User: A tryptophan on one helix of a bacterial globin marks the site for this 65-residue minibinder.

Target: MTLPKAQYGQGDATYQAAGKFEGILKLVVAFYGYMDTLPEAQHIRAMHPKDLELSIDKLACFLSGWMGGPRLYREKYGVIAIPSAHSHLNIGSAERDAWLMCMEKALADQDYSTDLQGYLLKQLAVPAERCRNLD

Starting binder: SPRWYLEYFSEEELEFIASMGEEGGIRLMVREVREILEEKGLSEEFSEEDAQEIAFAVIFLFMLL

The two are predicted to dock like this:
Amino acid sequence: MTLPKAQYGQGDATYQAAGKFEGILKLVVAFYGYMDTLPEAQHIRAMHPKDLELSIDKLACFLSGWMGGPRLYREKYGVIAIPSAHSHLNIGSAERDAWLMCMEKALADQDYSTDLQGYLLKQLAVPAERCRNLD
Amino acid sequence: SPRWYLEYFSEEELEFIASMGEEGGIRLMVREVREILEEKGLSEEFSEEDAQEIAFAVIFLFMLL
Repeated sequence: MTLPKAQYGQGDATYQAAGKFEGILKLVVAFYGYMDTLPEAQHIRAMHPKDLELSIDKLACFLSGWMGGPRLYREKYGVIAIPSAHSHLNIGSAERDAWLMCMEKALADQDYSTDLQGYLLKQLAVPAERCRNLD
Repeated sequence: SPRWYLEYFSEEELEFIASMGEEGGIRLMVREVREILEEKGLSEEFSEEDAQEIAFAVIFLFMLL
């Protein structure tokens, strides 16, 4: 489905373009599939539980609200809580890069326009990641 | 790089930052991180890139739940 004029970031336009929850779920399943297989992602994968079903659902629900759709994370899981035990994890630039690599590959797998892929990556992958010097 | 700068935020502040992500994405989270750092008198100690890394780390942390 092709929108006449993409207005990503307005209302629920991004959510609709991503294919609503079903589309977002497919994206997140692909994302975690790359986390399972890419060598660069081994460290971040090890931080997750063996069974990714909950992680997949949480991220998909979060992205729904993030894209302007229903706030499914709040509806299903309540207020976002970050247990203090996790606030001390060593999450550095390598982990962020691996996370974003998984997302970039997952986006490329979807039936998404290059405009939508670029928008989502720009909003998720802080510009510094895309412009990193080779030094 | 160590992530000890997340220890400058209370659990309530981290939860608030995370909730902004569901409402307005990472840009709103970064703004909130910067506002909290300013309130704590730490804005000169943390760059814009640091605020972005903090916001991303908050997203990453809650996905481990």

How do the two meet?

Model: That tryptophan, target W99, lies against F56 and F60 on the binder's fourth helix, while the second helix reaches target R71 and the loop around I80. All structures here are predicted, and every verdict on binding is computed from them rather than measured. Each design is compared with the parent sequence, meaning the best one so far.

User: Would you expect E23S to loosen the binder's hold on the target?

Model: No, the predicted hold is about the same. Binder E23, in helix 2, forms a salt bridge with target R71, and serine hydrogen-bonds to that arginine instead. A neutral polar partner seems sufficient, but offers no advantage, so the parent sequence stays.

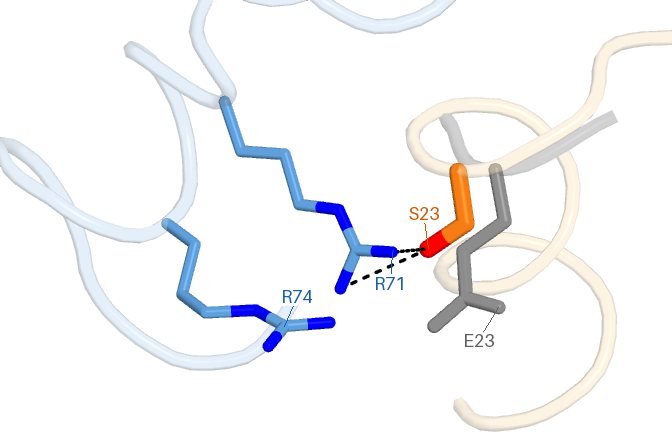
E23S beside target R71 and R74, with the old side chain gray, the new one orange and target residues blue. Throughout, dashed lines are the polar contacts of just the one model drawn; a bond that most other predictions lack is treated as absent in the text.

User: Is M63Y+L64Q bad news for binding?

Model: Neither good nor bad, by prediction. In helix 4, tyrosine keeps methionine's contact with target L59, reaches target F62 and hydrogen-bonds through its backbone to H48. Glutamine stays against target M47 and H48, adding a hydrogen bond to the histidine and contact with L89. Binder F62, however, loses target F62 and Y73, which may cancel the gains.

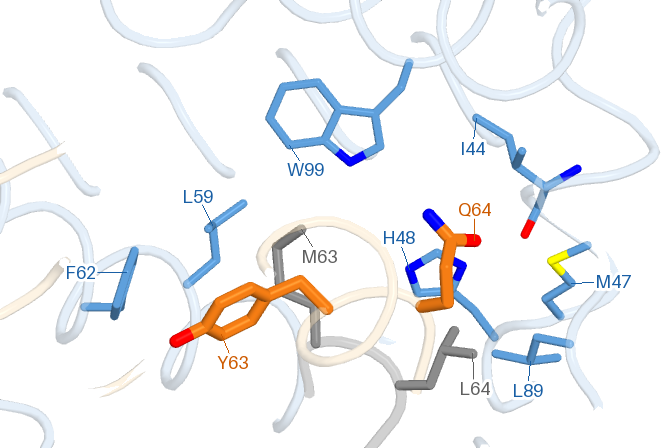
M63Y+L64Q among target M47, H48, L59, F62 and L89.

User: Say whether A18V+E22M hurts or helps binding.

Model: It is predicted to hurt. Binder A18 rests on target I80, while binder E22 hydrogen-bonds to the backbone of target Y73 and R74. Methionine cannot replace those bonds, and valine may crowd the loop. The design has no reliable placement on the target, and the blame cannot be divided between the substitutions.

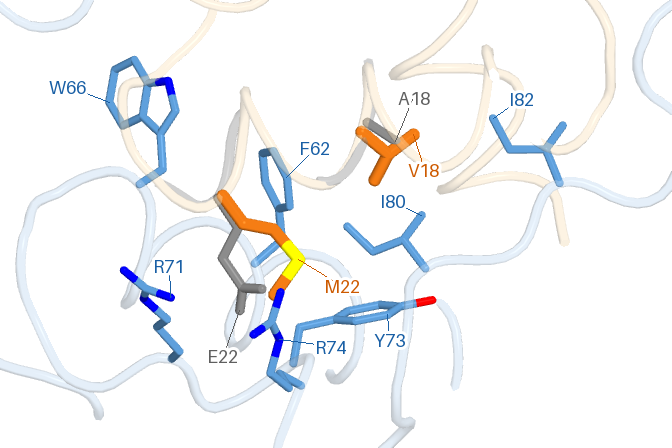
A18V+E22M laid onto the earlier pose, near target R71, Y73, R74 and I80.

User: Would E22Y alone loosen the hold?

Model: Yes, the modelled hold loosens, and the binder's position becomes uncertain. Glutamate fits against target F62, G65 and R71, and its carboxylate suits the backbone amides nearby. A bulky, neutral ring probably cannot reproduce that arrangement, even with its hydroxyl.

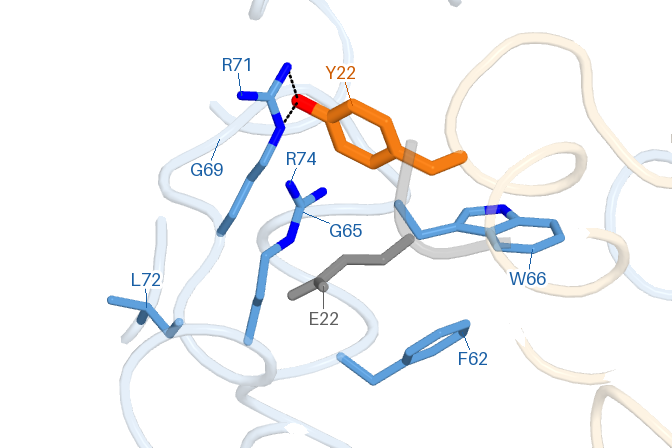
E22Y with target F62, G65, R71 and R74.

User: Is V58F bad news for the binder?

Model: Yes, it is bad news for predicted binding. Binder V58, in helix 4, only grazes target I82. That might suggest room to fill, but with phenylalanine no dependable pose emerges. The ring may be too large for the interface or for the binder's own packing.

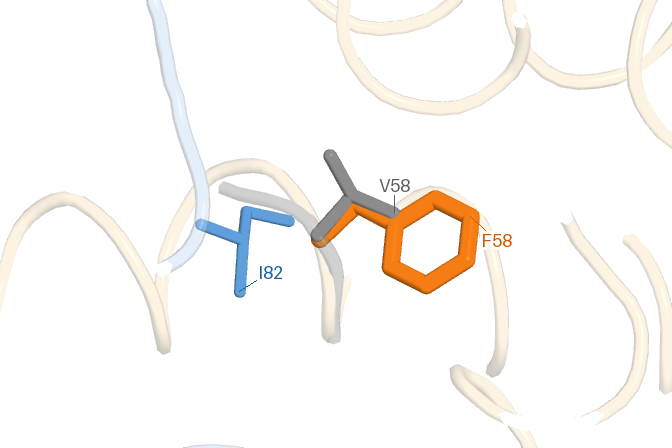
V58F next to target I82.

User: Does E7I+E49K hurt or help?

Model: Neither, as computed. Binder position 7, in helix 1, has no lasting target contact with either side chain. Binder E49, in helix 4, has none either, whereas lysine there lies against target R130. Repulsion between the positive charges may offset that new packing.

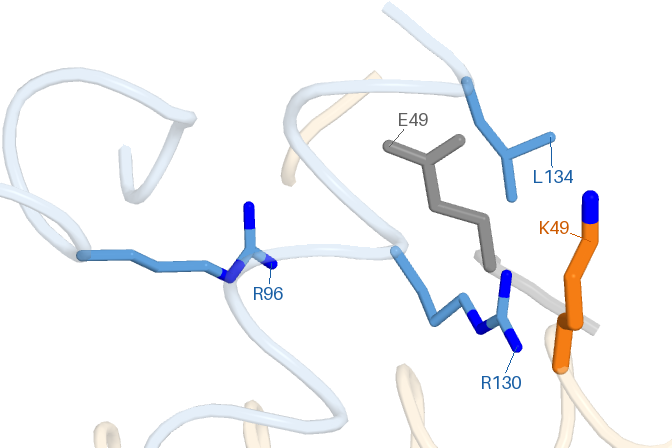
E49K with target R96, R130 and L134.

User: Would you expect A18S to weaken the grip?

Model: Yes, the predicted grip weakens, leaving no trustworthy pose. Alanine's methyl group sits against target I80, and serine would bring a hydroxyl to that nonpolar contact. The likely cost is taking a polar group out of water without giving it a partner.

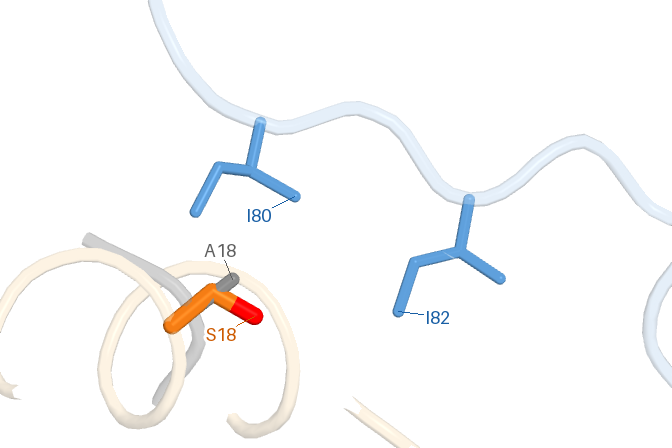
A18S beside target I80 and I82.

User: Is E15I bad news for binding?

Model: No, predicted binding is much the same. Glutamate in helix 2 lies against target A81, while isoleucine merely brushes target V79, I80 and I82. A hydrophobic side chain apparently gains little from hydrophobic neighbours unless it fits closely.

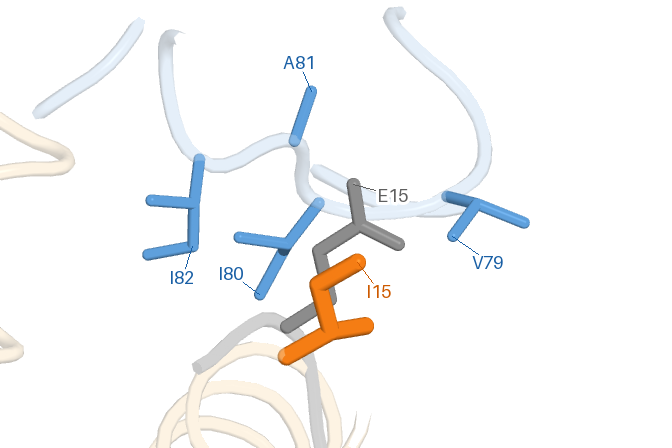
E15I along target V79, I80, A81 and I82.

User: Say whether G25F hurts or helps.

Model: It hurts in the prediction. Binder G25 sits in the loop between helices 2 and 3, just within reach of target W66. The phenylalanine design cannot be placed with confidence, perhaps because the ring crowds that tryptophan or disturbs the turn.

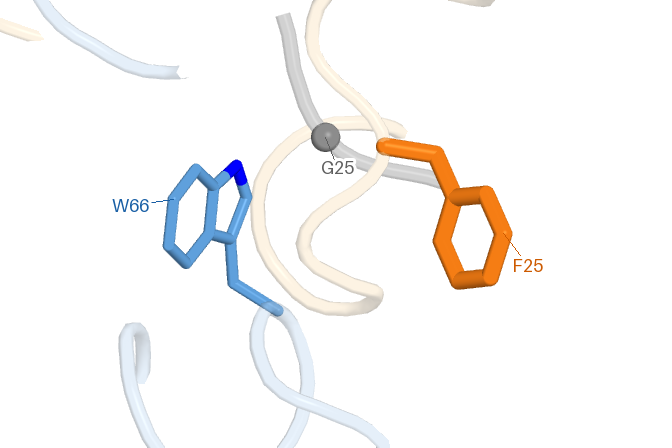
G25F laid onto the earlier pose beside target W66.

User: Would G25N loosen the hold?

Model: No, the computed hold is essentially unchanged, though the pose shifts. Asparagine makes no stable target contact. Binder F56 gains target P127 and binder L64 gains target I44, while contacts with target V126 and I82 are lost elsewhere. Glycine is therefore replaceable, possibly because asparagine also adopts tight turn geometries.

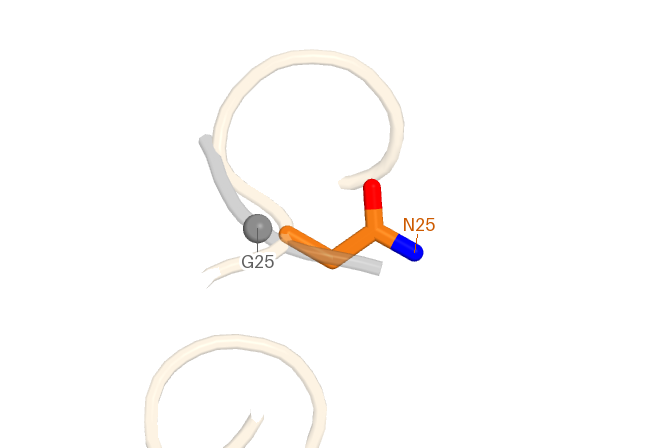
G25N with the old binder laid onto the new pose and no target residue near enough to draw.

User: Is F62Y in the binder bad news?

Model: Neither good nor bad for modelled binding. This helix 4 phenylalanine nestles against target F62, Y73 and I80, whereas tyrosine contacts target I82 instead. Binder L14 also gains that isoleucine, and binder E22 loses its bond to target R74. The interface seems to trade contacts without profit.

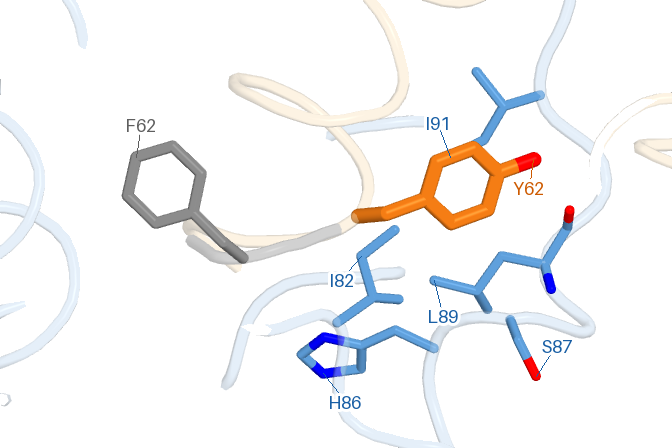
Binder F62Y near target I82, H86 and I91, with the old binder laid onto the new pose.

User: Does E11S hurt or help binding?

Model: It helps predicted binding and enters the parent sequence. Glutamate in helix 2 touches target S84 and hydrogen-bonds to its backbone, while serine only skims target I82, P83 and S84. Binder Q52 gains target P127, but the contacts do not clearly explain the improvement.

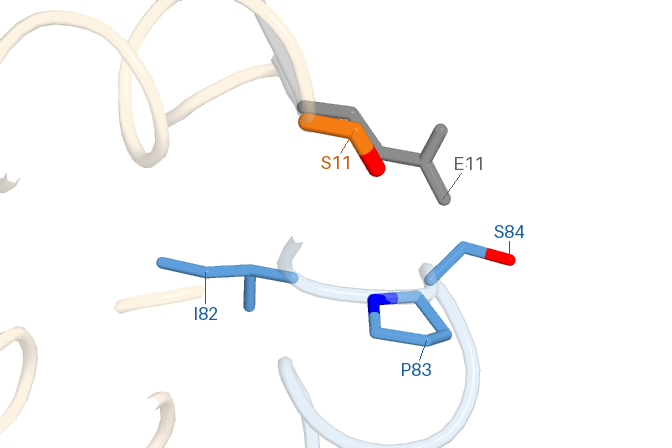
E11S beside target I82, P83 and S84.

User: Would you expect G21K+F60A to loosen the hold?

Model: Yes, the predicted hold loosens greatly, and no credible pose remains. Binder G21, in helix 2, lies close to target F62 and W66, where a long, charged lysine may not fit. Alanine at binder position 60 removes the ring that meets target I44, I91 and W99, probably leaving a cavity. Either substitution, or both, could be responsible.

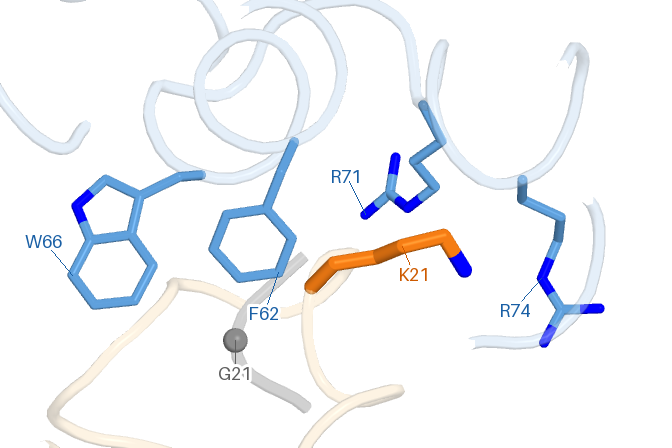
G21K laid onto the earlier pose, with target F62, W66, R71 and R74.

User: Is L65Q bad news for binding?

Model: No, the prediction is good news, and L65Q is carried forward. The binder's terminal leucine rests on target P83 and H86, with its backbone bonded to target K58. Glutamine instead hydrogen-bonds to the backbone of target A81. An amide may suit this chain end because it can engage the loop while tolerating water.

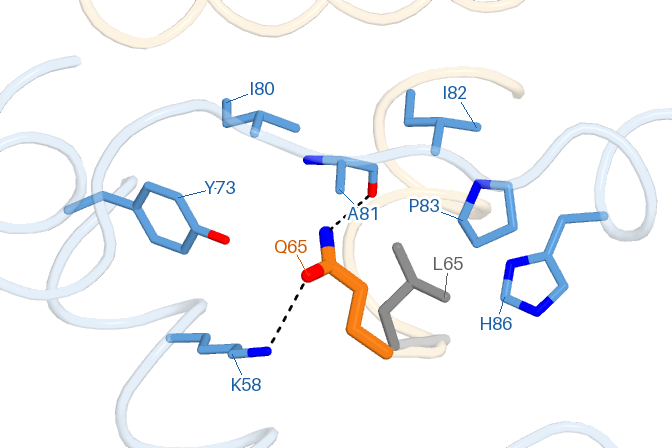
L65Q with target K58, A81, P83 and H86.

User: Say whether R3Y hurts or helps.

Model: Neither, by prediction. In the parent sequence, this helix 1 arginine touches target H88. Tyrosine keeps that contact and adds target I91, but the extra packing seems too peripheral to matter, so arginine stays.

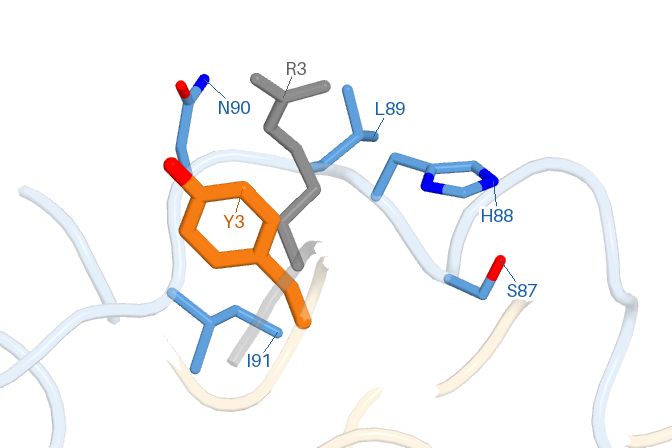
R3Y near target H88, N90 and I91.

User: Would E15S loosen the binder's hold?

Model: No, it tightens the predicted hold and joins the parent sequence. Glutamate here lies along target I80, A81 and I82 and hydrogen-bonds to the I82 backbone. Serine keeps only that bond, and binder E23 loses a salt bridge to target R74. Plausibly, making the bond without holding a charge against a nonpolar loop outweighs those losses. Isoleucine, tried in an earlier background, sheds the charge too, but its side chain cannot hydrogen-bond.

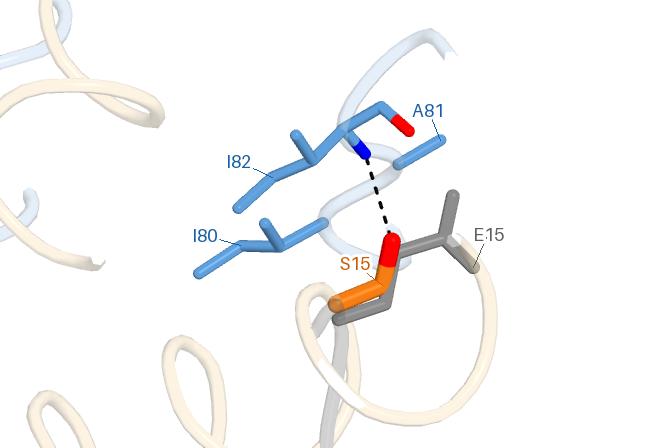
E15S beside target I80, A81 and I82.

User: Is S11E+S19N bad news?

Model: Neither good nor bad for computed binding, so the pair is not adopted. Glutamate regains its bond to the backbone of target S84, replacing serine's bond to target I82 in the current parent sequence. Binder S19, also in helix 2, hardly reaches target I80, whereas asparagine presses against it and bonds to its backbone. Undoing E11S may mask a benefit from asparagine.

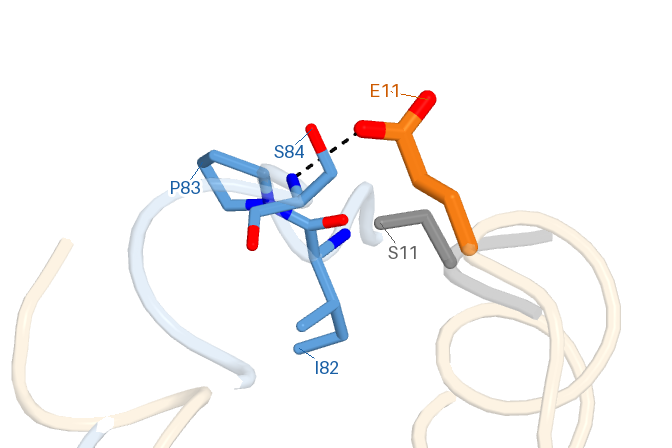
S11E with target I82, P83 and S84.

User: Does S19N+I26M hurt or help?

Model: It is predicted to help, and both substitutions are kept. Asparagine again contacts target I80 and bonds to its backbone. In helix 3, methionine retains isoleucine's contacts with target W66 and Q123 and extends to L124, as a longer, flexible side chain can. Binder I59 gains target F62, while binder M29 and L61 lose target W66 and I91, respectively. Neither substitution appears alone, so the credit belongs to the pair.

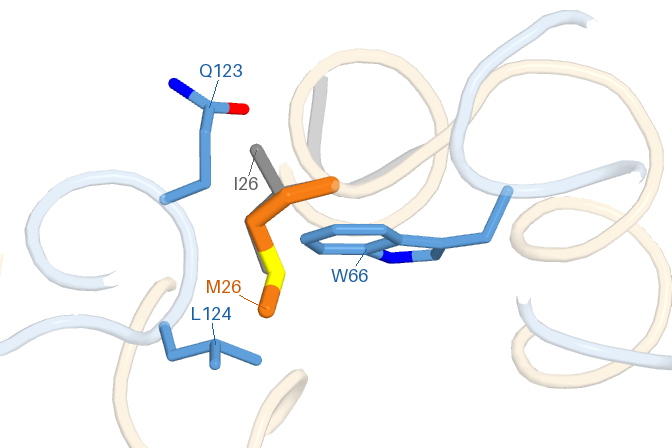
I26M among target W66, Q123 and L124.

User: Which design is best overall?

Model: The one carrying E11S+E15S+S19N+I26M+L65Q. Its predicted binding is far better than that of the starting binder, and its interface is modelled with confidence.

Final binder: SPRWYLEYFSSEELSFIANMGEEGGMRLMVREVREILEEKGLSEEFSEEDAQEIAFAVIFLFMLQ

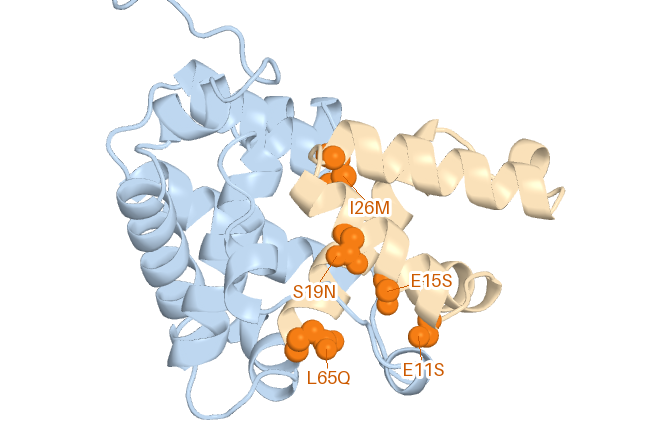
The whole final complex, with the target pale blue, the binder pale orange and side chains that differ from the start as orange spheres.

User: What does this target want from a binder?

Model: The predictions favor a hydrophobic face on binder helix 4. Binder F56, F60 and M63 surround target W99, binder L61 meets target I82 and H86, and binder F62 lies against target F62, Y73 and I80. Some polarity is tolerated at binder positions 62 to 64, without benefit.

On helix 2, they favor glutamate at 22 to bond with the target backbone from L72 to R74, and alanine at 18 against target I80. Along the target stretch from I80 to S84, neutral polar side chains fare best, with serine at binder positions 11 and 15 and glutamine at 65, although the glutamine's bond is absent from the final model. Asparagine at 19 and methionine at 26 are favored together.

They disfavor serine at binder position 18, tyrosine at 22, phenylalanine at 25 or 58, and especially G21K+F60A. Added contacts alone often leave predicted binding unchanged, so choose side chains whose size and polarity match the surface they face.